# Shaping a minibinder against elongation factor P

The target is elongation factor P from *Streptococcus pyogenes* serotype M5, a protein that helps ribosomes translate runs of proline.

Target sequence: MIEASKLKAGMTFEAEGKLIRVLEASHHKPGKGNTIMRMKLRDVRTGSTFDTTYRPDEKFEQAIIETVPAQYLYKMDDTAYFMNTDTYDQYEIPVANVEQELLYILENSDVKIQFYGSEVIGVTVPTTVELTVAETQPSIKGATVTGSGKPATLETGLVVNVPDFIEAGQKLIINTAEGTYVSRA

Starting minibinder, 88 residues: SLREFFIQVVRLARRVLGLADASKDPALKREGKRVGQEMIREAAELLQEAKRAEAHSPGEARRVRRMVRRKLERIWRRLERMERRLLA

Modelled complex:
């Protein structure tokens, strides 16, 4: 058990059946009254961010999150299969739990997998990835990079907005945090 | 290296899984899926064995890596046979 006054950014704890990560924590002492803990938190499973306050002596179960290096192997039916690159243990993760991540990676791609005990709570893709355009409208001669752009469907099914000069078959650098085109590869 | 060969084994196994998924023969679909998945699992276990051997003498590590390579080659041939059956 850990007191709220001891929570710091980067720590994770359990509350009300939720797994909560601390983004920011600060003490606040009103002119009169007891100190309170101001918290900016993230629900780890949903990604939702919220603000709240706690009493300094409020107690929580601290959660230790393990992160392992892994490689995406394949998917079949409703299951995505990964392998730990250090131990070669295999992990089966429901596709429904990693649909967004699978839009950014190909087989053999390196990822990080986050565990709480035996539960997979997340898969982290690389900050940037290289993906090939499967479909987009043909380039328009005279198009500029300042236009509104056009949608492109990449080989994984990801749709991103790209400059008009992008053509099918080209490799792109994608920012995975934002889901946006960065440059040609 | 054993890791590079393992990657190639996994690529062939994924091809087998894809062909099995597309098969219209239920028995062949089921067998291709089973073989593809089992061969990946076995190949990964072989890499674990080779990794554990690194903690032993250099001679023992080399012996184990050679045995693992031979077993990966058998896995490869089994996957090739399954691929041919699925394409037939």
């Amino acid at each position: 058990m850990i007191e709220a006054s001891k929570l710091k950014a980067g720590m994770t704890f359990e509350a009300e059946g939720k797994l909560i990560r601390v983004l920011e924590a600060s003490h606040h002492k009103p002119g009169k009254g007891n100190t309170i803990m101001r918290m900016k938190l993230r629900d780890v499973r949903t990604g939702s961010t919220f603000d709240t306050t706690y009493r300094p002596d409020e107690k929580f179960e601290q959660a230790i999150i393990e992160t392992v290096p892994a490689q995406y192997l394949y998917k079949m039916d409703d299951t995505a299969y990964f392998m730990n690159t250090d131990t070669y243990d295999q992990y089966e993760i429901p596709v429904a739990n990693v649909e967004q991540e699978l839009l950014y990676i190909l087989e053999n791609s390196d990822v990080k997998i986050q565990f709480y005990g035996s539960e997979v709570i997340g898969v982290t893709v690389p900050t940037t990835v290289e993906l090939t355009v499967a479909e987009t409208q043909p380039s328009i001669k005279g198009a500029t990079v300042t236009g509104s752009g056009k949608p492109a469907t990449l080989e994984t099914g990801l749709v991103v907005n790209v400059p008009d000069f992008i053509e099918a078959g080209q490799k792109l650098i994608i920012n995975t945090a934002e889901g946006t085109y960065v440059s040609r590869a | 290296s054993l890791r590079e060969f393992f990657i190639q084994v996994v690529r062939l196994a994924r091809r087998v899984l894809g062909l099995a998924d597309a098969s219209k023969d239920p028995a062949l679909k089921r067998e291709g899926k089973r073989v593809g998945q089992e061969m990946i699992r076995e190949a990964a276990e072989l890499l674990q064995e080779a990794k554990r051997a690194e903690a032993h003498s250099p001679g023992e590590a080399r012996r184990v890596r050679r045995m693992v390579r031979r077993k990966l080659e058998r896995i490869w041939r089994r996957l090739e046979r399954m691929e041919r059956r699925l394409l037939a």

The site is a patch of beta strands and adjoining loops. The target's strands present aromatic and sulfur-containing side chains (Tyr74, Met76, Tyr81, Met83 and Tyr88) beside the polar Asp89, Gln90 and Asn108. Its loops add the acidic Asp77, Asp86 and Glu107.

The binder meets this patch with two helices. Each mutant is compared with the parent, meaning the best design so far. All structures and statements about binding come from predictions of the interface and its quality, with no experiment behind them.

## Mutant 1: Ile40His

Ile40His, in the binder's second helix, gives lower predicted affinity. In the parent, Ile40 rests against the ring of target Tyr74, whereas the mutant cannot be placed reliably on the target. A polar imidazole is probably a poor substitute for hydrocarbon at this contact, and Ile40 stays.

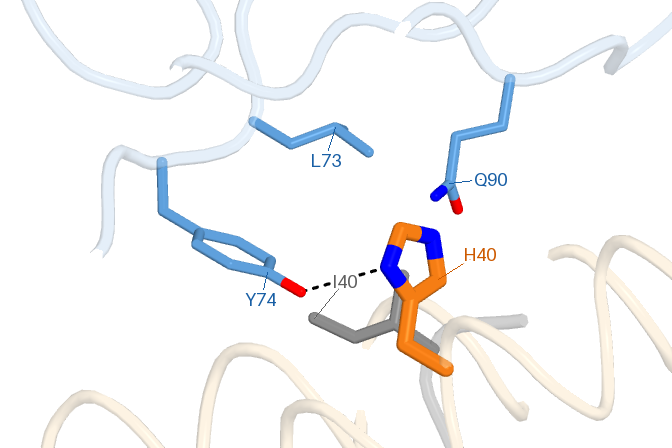
Ile40His near target Leu73, Tyr74 and Gln90, with the old side chain in gray, the new one in orange and target residues in blue. Each close-up shows one of several predicted models, with close polar atoms joined by dashes; some don't hold up in repeat predictions, and the text doesn't count them.

## Mutant 2: Leu47Trp

With Leu47Trp, computed binding goes down. Leu47 lies two turns farther along the second helix, against target Tyr88. Tryptophan offers more hydrophobic surface, yet no dependable model of the complex emerges, perhaps because its rigid double ring is hard to accommodate. The parent is unchanged.

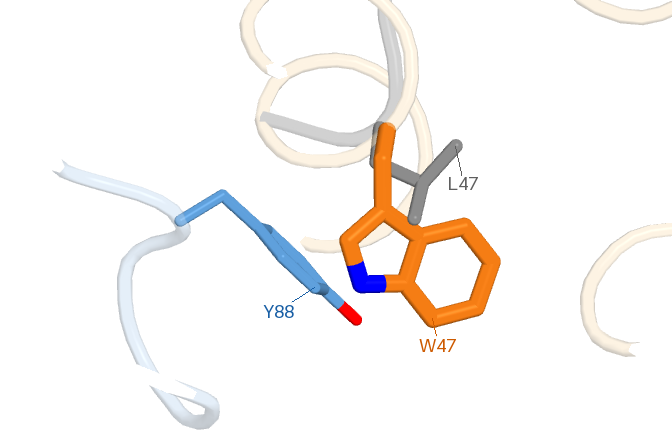
Leu47Trp beside target Tyr88, with the mutant laid onto the parent's pose.

## Mutant 3: Gln37Trp

Predicted affinity falls with Gln37Trp. From the second helix, Gln37 hydrogen-bonds to target Tyr74 and Tyr81 and touches Met76. A glutamine amide can both donate and accept hydrogen bonds, while the much bulkier indole has only a donor. That mismatch may explain why the mutant's position on the target is uncertain. Gln37 is retained.

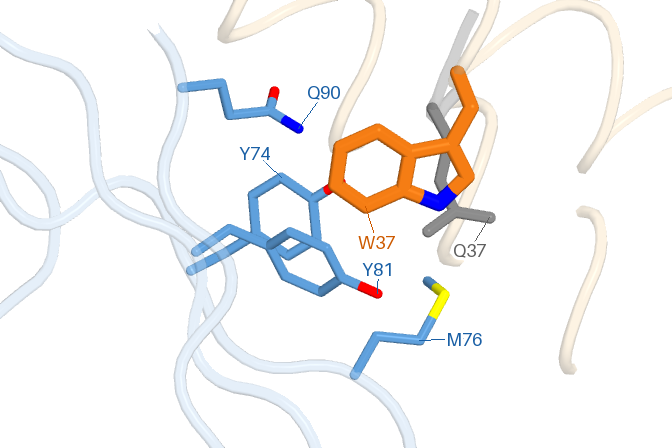
Gln37Trp with target Tyr74, Met76, Tyr81 and Gln90.

## Mutant 4: Ala44Lys

The Ala44Lys mutant has lower predicted affinity and is set aside. Ala44, in the second helix, only grazes target Met83, Tyr88 and Gln90. With lysine there, no convincing bound arrangement is found. Light contact need not mean spare room: a long, charged side chain may crowd this partly hydrophobic spot.

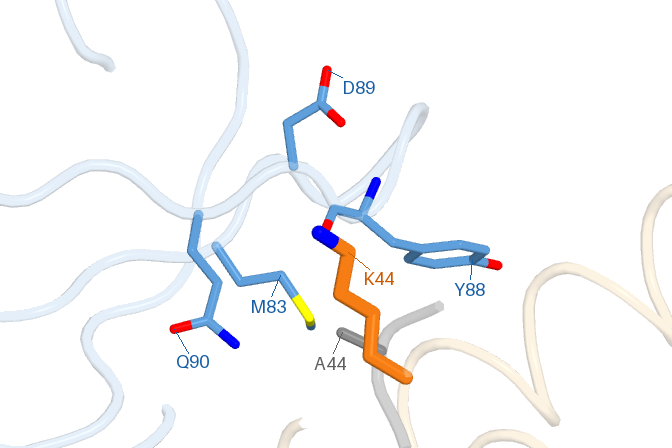
Ala44Lys facing target Met83, Tyr88, Asp89 and Gln90.

## Mutant 5: Leu47Met

Leu47Met makes predicted affinity rise sharply. Both side chains pack against target Tyr88, but the surrounding contacts change. Binder Arg3 gains a hydrogen bond to that tyrosine and binder Phe6 now lies against it, while binder Lys51 loses contact with it.

Methionine is about as large as leucine, but unbranched and more flexible. It plausibly adapts to the ring in a way that lets the first helix close in too. Met47 is carried forward.

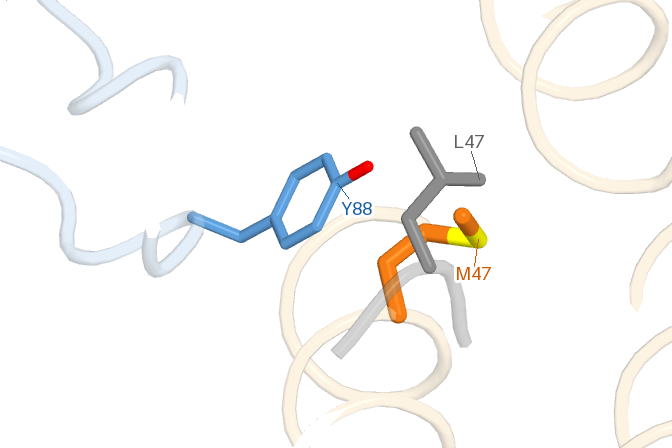
Leu47Met next to target Tyr88.

## Mutant 6: Gln37Val

Computed binding goes down steeply with Gln37Val. In the current parent, Gln37 hydrogen-bonds to target Tyr74 and packs against both Tyr74 and Met76. Valine is short, has no polar group and is less suited to helices, and the mutant has no well-defined placement. Since both a larger and a smaller replacement do harm, glutamine's reach and amide probably matter. It stays.

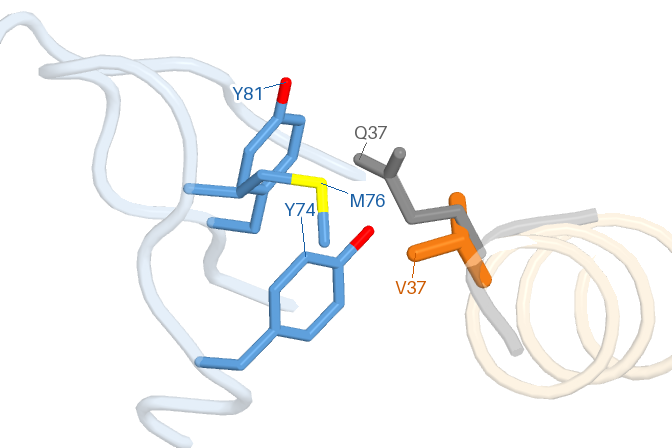
Gln37Val with target Tyr74, Met76 and Tyr81.

## Mutant 7: Phe6Tyr

Predicted affinity is far lower for Phe6Tyr, in the first helix. Either ring sits against target Met83 and Tyr88, so the contacts do not explain the loss. One possibility is that the added hydroxyl gives up water without finding a hydrogen-bond partner. The parent keeps Phe6.

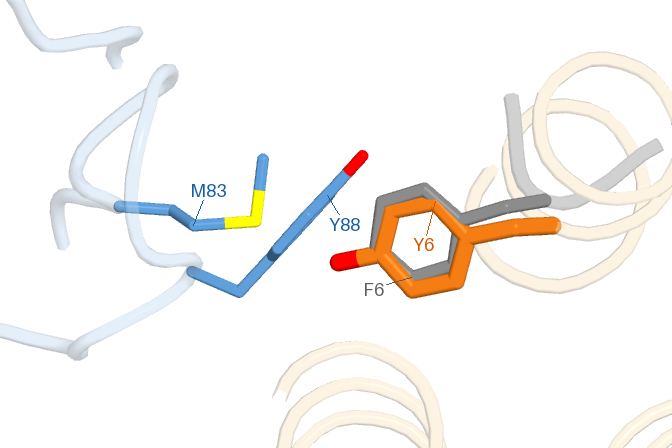
Phe6Tyr beside target Met83 and Tyr88.

## Mutant 8: Met47Phe

With Met47Phe, predicted affinity falls a long way. Met47 packs against target Tyr88, and phenylalanine could in principle stack there, but the complex can no longer be modelled with confidence. Together with the tryptophan result, this suggests that rigid rings fit the position poorly. Met47 remains.

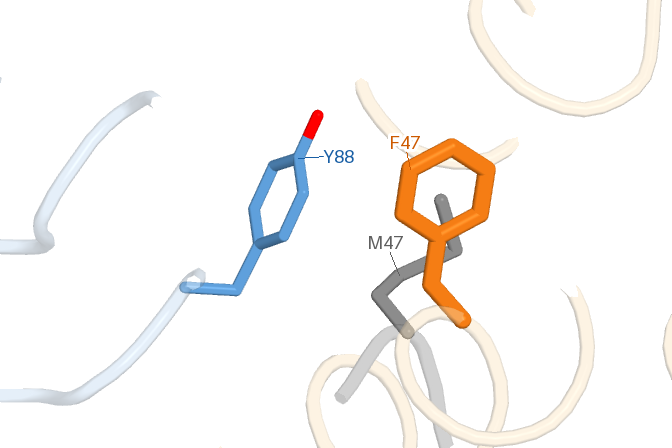
Met47Phe alongside target Tyr88.

## Mutant 9: Arg41Val

Computed binding goes down for Arg41Val, so the mutation is dropped. This second-helix position only brushes target Gln90 with either side chain, leaving no clear explanation in the contacts. The cost may lie within the binder, since beta-branched valine supports a helix less well than arginine does.

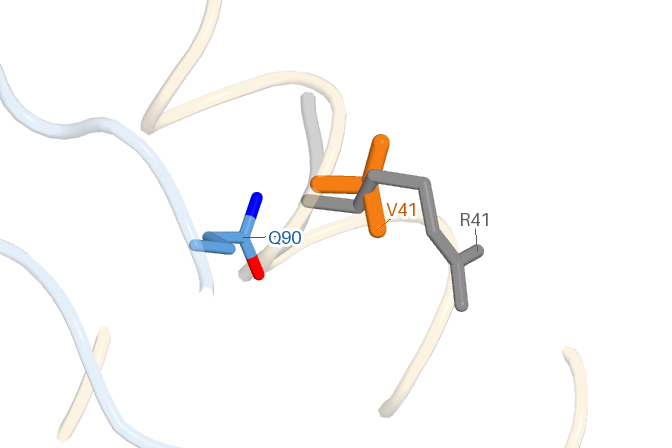
Arg41Val near target Gln90.

## Mutant 10: Gln48Lys

Gln48Lys leaves predicted affinity about the same. Gln48, in the second helix, leans on target Tyr88 and hydrogen-bonds to Asp89. Lysine preserves the packing and forms a salt bridge with that aspartate. Charged groups pay to shed their water, which may cancel the added attraction. Gln48 stays in the parent.

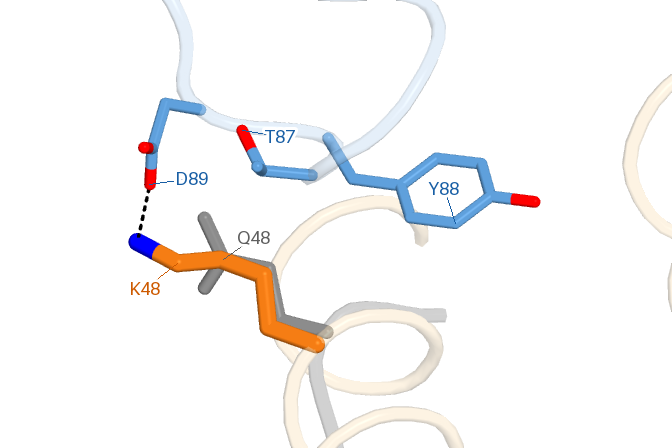
Gln48Lys with target Thr87, Tyr88 and Asp89.

## Mutant 11: Arg3Asn

Computed binding hardly moves with Arg3Asn. Near the start of the first helix, Arg3 hydrogen-bonds to target Tyr88, which the shorter asparagine scarcely reaches. That bond therefore seems to contribute little, and is unlikely to be the main source of the gain from Leu47Met. The mutation is not adopted.

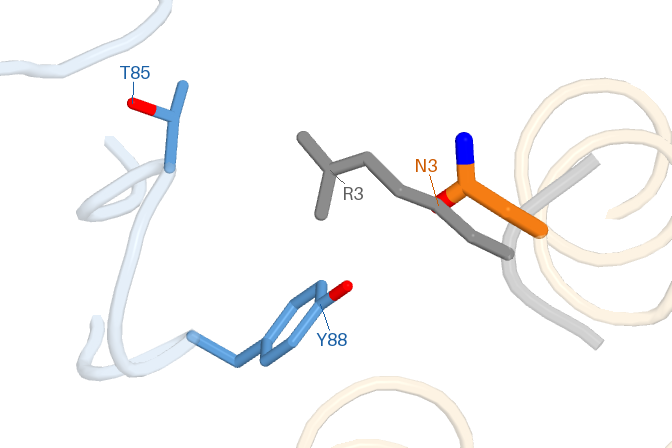
Arg3Asn near target Thr85 and Tyr88.

## Mutant 12: Arg14Val

Predicted affinity is higher with Arg14Val. In the parent's first helix, Arg14 lies against target Glu107 and hydrogen-bonds to Asn108. Valine keeps the Glu107 contact and loses the hydrogen bond, so the contacts alone do not account for the gain. Holding a long, well-hydrated arginine in place may cost more than its bond returns. Val14 joins Met47 in the parent.

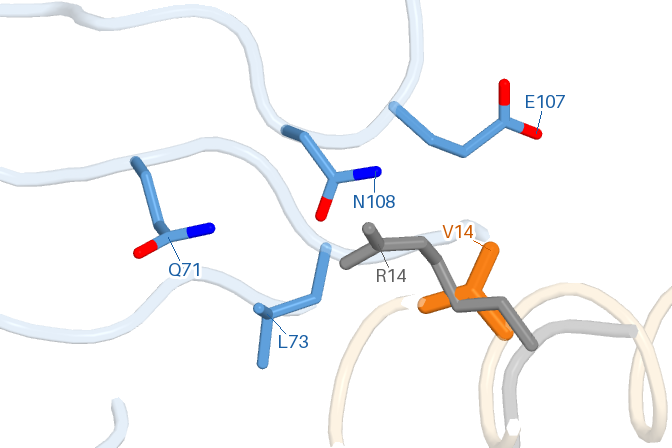
Arg14Val with target Gln71, Leu73, Glu107 and Asn108.

## Mutant 13: Met47Tyr

Met47Tyr sends computed binding down sharply and is discarded. Tyrosine still packs against target Tyr88, but two hydrogen bonds to the target backbone disappear: binder Arg3 to Thr85, and binder Lys51 to Asp86. The ring may hold both helices away from that loop, which would agree with the results for the other aromatic residues here.

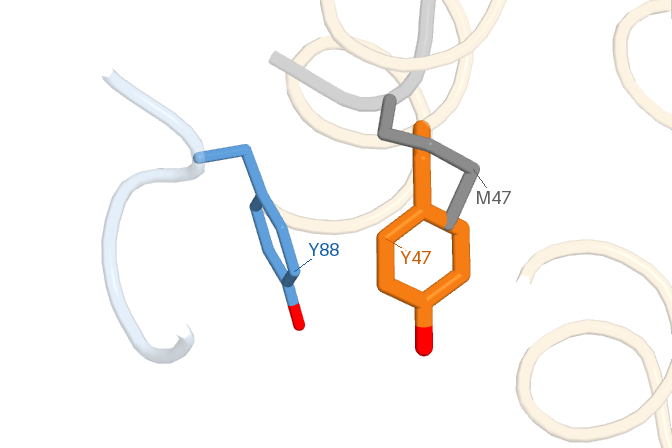
Met47Tyr beside target Tyr88.

## Mutant 14: Lys33Asn

Predicted affinity is essentially unchanged by Lys33Asn. Early in the second helix, Lys33 touches target Met76 and forms a salt bridge with Asp77. Asparagine retains only the Met76 contact, so the charge pair appears dispensable, perhaps because water screens it. With no gain from the mutation, Lys33 is kept.

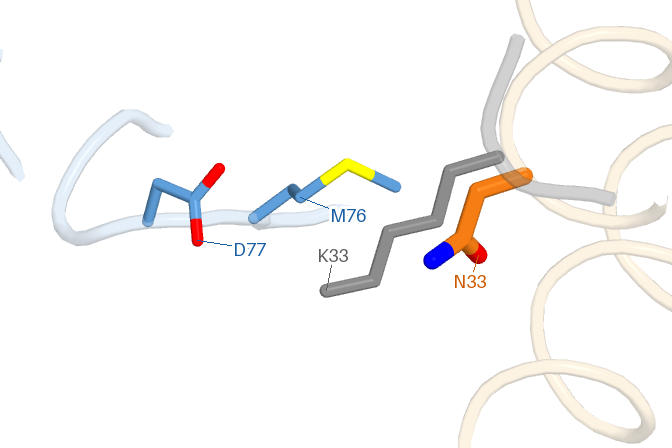
Lys33Asn with target Met76 and Asp77.

## Mutant 15: Met47Arg

For Met47Arg, predicted affinity falls. Arginine packs against target Tyr88, as methionine does, and adds a hydrogen bond to it. However, binder Arg3 loses its bonds to target Tyr88 and the Thr85 backbone, and binder Gln48 loses its bond to target Asp89. The flexible chain seems to fit, while its large charged tip may disturb the neighbors. Met47 is retained.

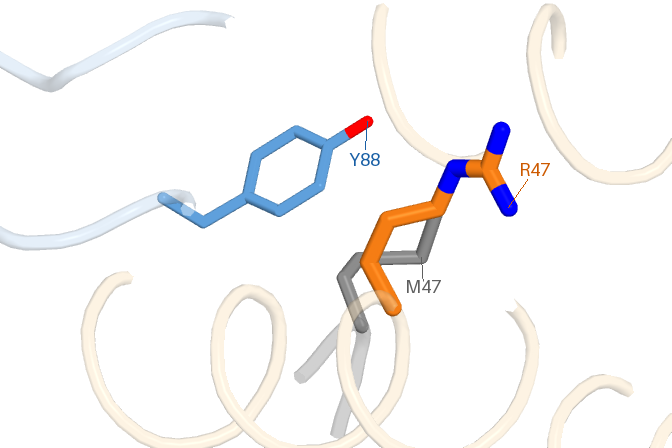
Met47Arg next to target Tyr88.

## Mutant 16: Gly18His

Computed binding goes up with Gly18His. Gly18, in the first helix, makes no consistent contact with the target, whereas histidine both packs against target Glu107 and hydrogen-bonds to it. One turn away, binder Val14 trades its contact with Glu107 for one with target Tyr74.

Each side chain now has a chemically suitable partner, imidazole with carboxylate and valine with an aromatic ring, which likely explains the gain. Replacing glycine may also steady the helix. His18 is carried forward.

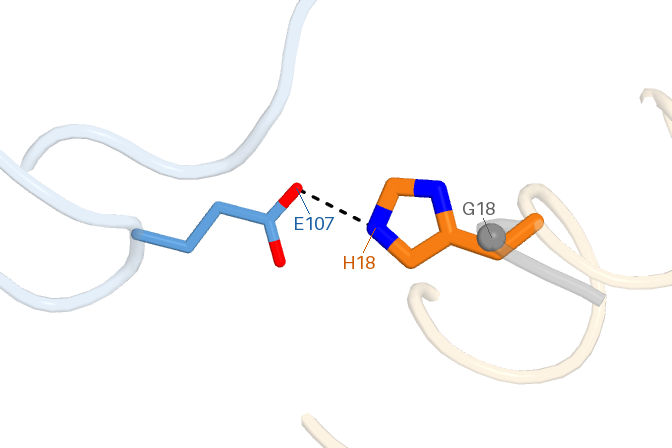
Gly18His facing target Glu107.

## Mutant 17: Gln48Lys

On this parent, Gln48Lys makes no appreciable difference to predicted affinity. Here Gln48 hydrogen-bonds to target Asp89 and the Thr87 backbone while resting on Tyr88. Lysine gives up the backbone bond, packs against Tyr88 and Asp89, and forms a salt bridge with the latter. The exchange appears roughly even, and Gln48 stays.

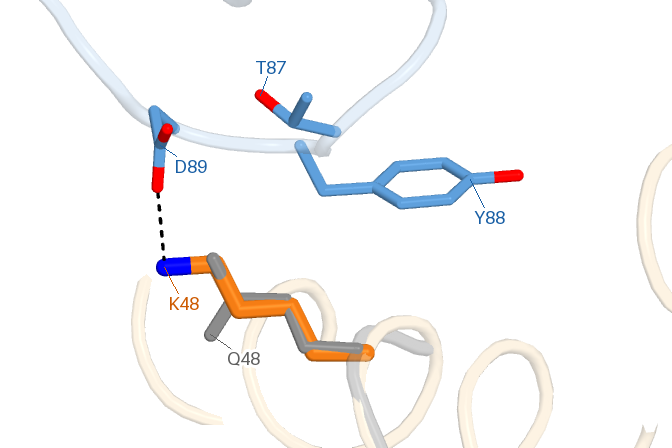
Gln48Lys beside target Thr87, Tyr88 and Asp89.

## The resulting design

The best design in the series is mutant 16, which carries Arg14Val, Gly18His and Leu47Met. Its predicted affinity is far higher than that of the starting design, and its interface is modelled with confidence.

Final sequence: SLREFFIQVVRLAVRVLHLADASKDPALKREGKRVGQEMIREAAELMQEAKRAEAHSPGEARRVRRMVRRKLERIWRRLERMERRLLA

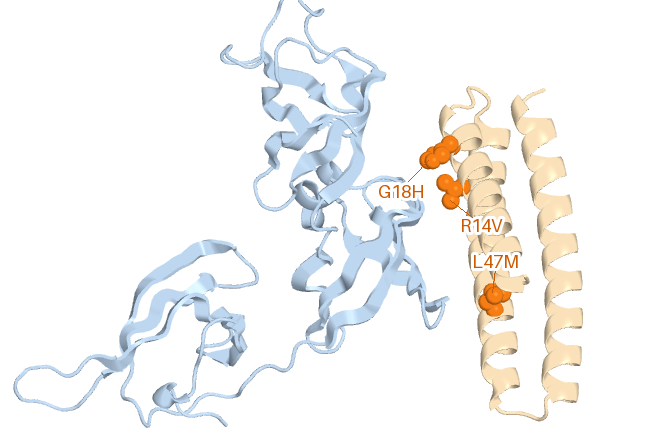
The whole final complex, with the target in pale blue, the binder in pale orange, and binder Val14, His18 and Met47 as orange spheres.

## What this target wants from a binder

The predictions favor close hydrophobic packing around two target tyrosines. At Tyr88, they prefer a flexible, uncharged methionine at binder position 47, accompanied by Phe6, which also covers target Met83. Nearby, the small binder Ala44 does better than lysine. At Tyr74, the packing comes from the binder's aliphatic Val14, Leu17 and Ile40, although Leu17 is never varied.

Among polar contacts, the predictions favor an amide at binder position 37, reaching target Tyr74 and Tyr81, and a histidine at position 18, paired with target Glu107. Binder positions 3, 33 and 48 tolerate the polar replacements tried, and salt bridges to target Asp77 or Asp89 bring no clear computed advantage.

The binder changes to avoid, by these predictions, are aromatic rings or arginine at 47, tyrosine at 6, histidine at 40, lysine at 44, tryptophan or valine at 37, and valine at 41. Despite the site's acidic residues, side-chain fit appears to matter more to predicted affinity than added positive charge.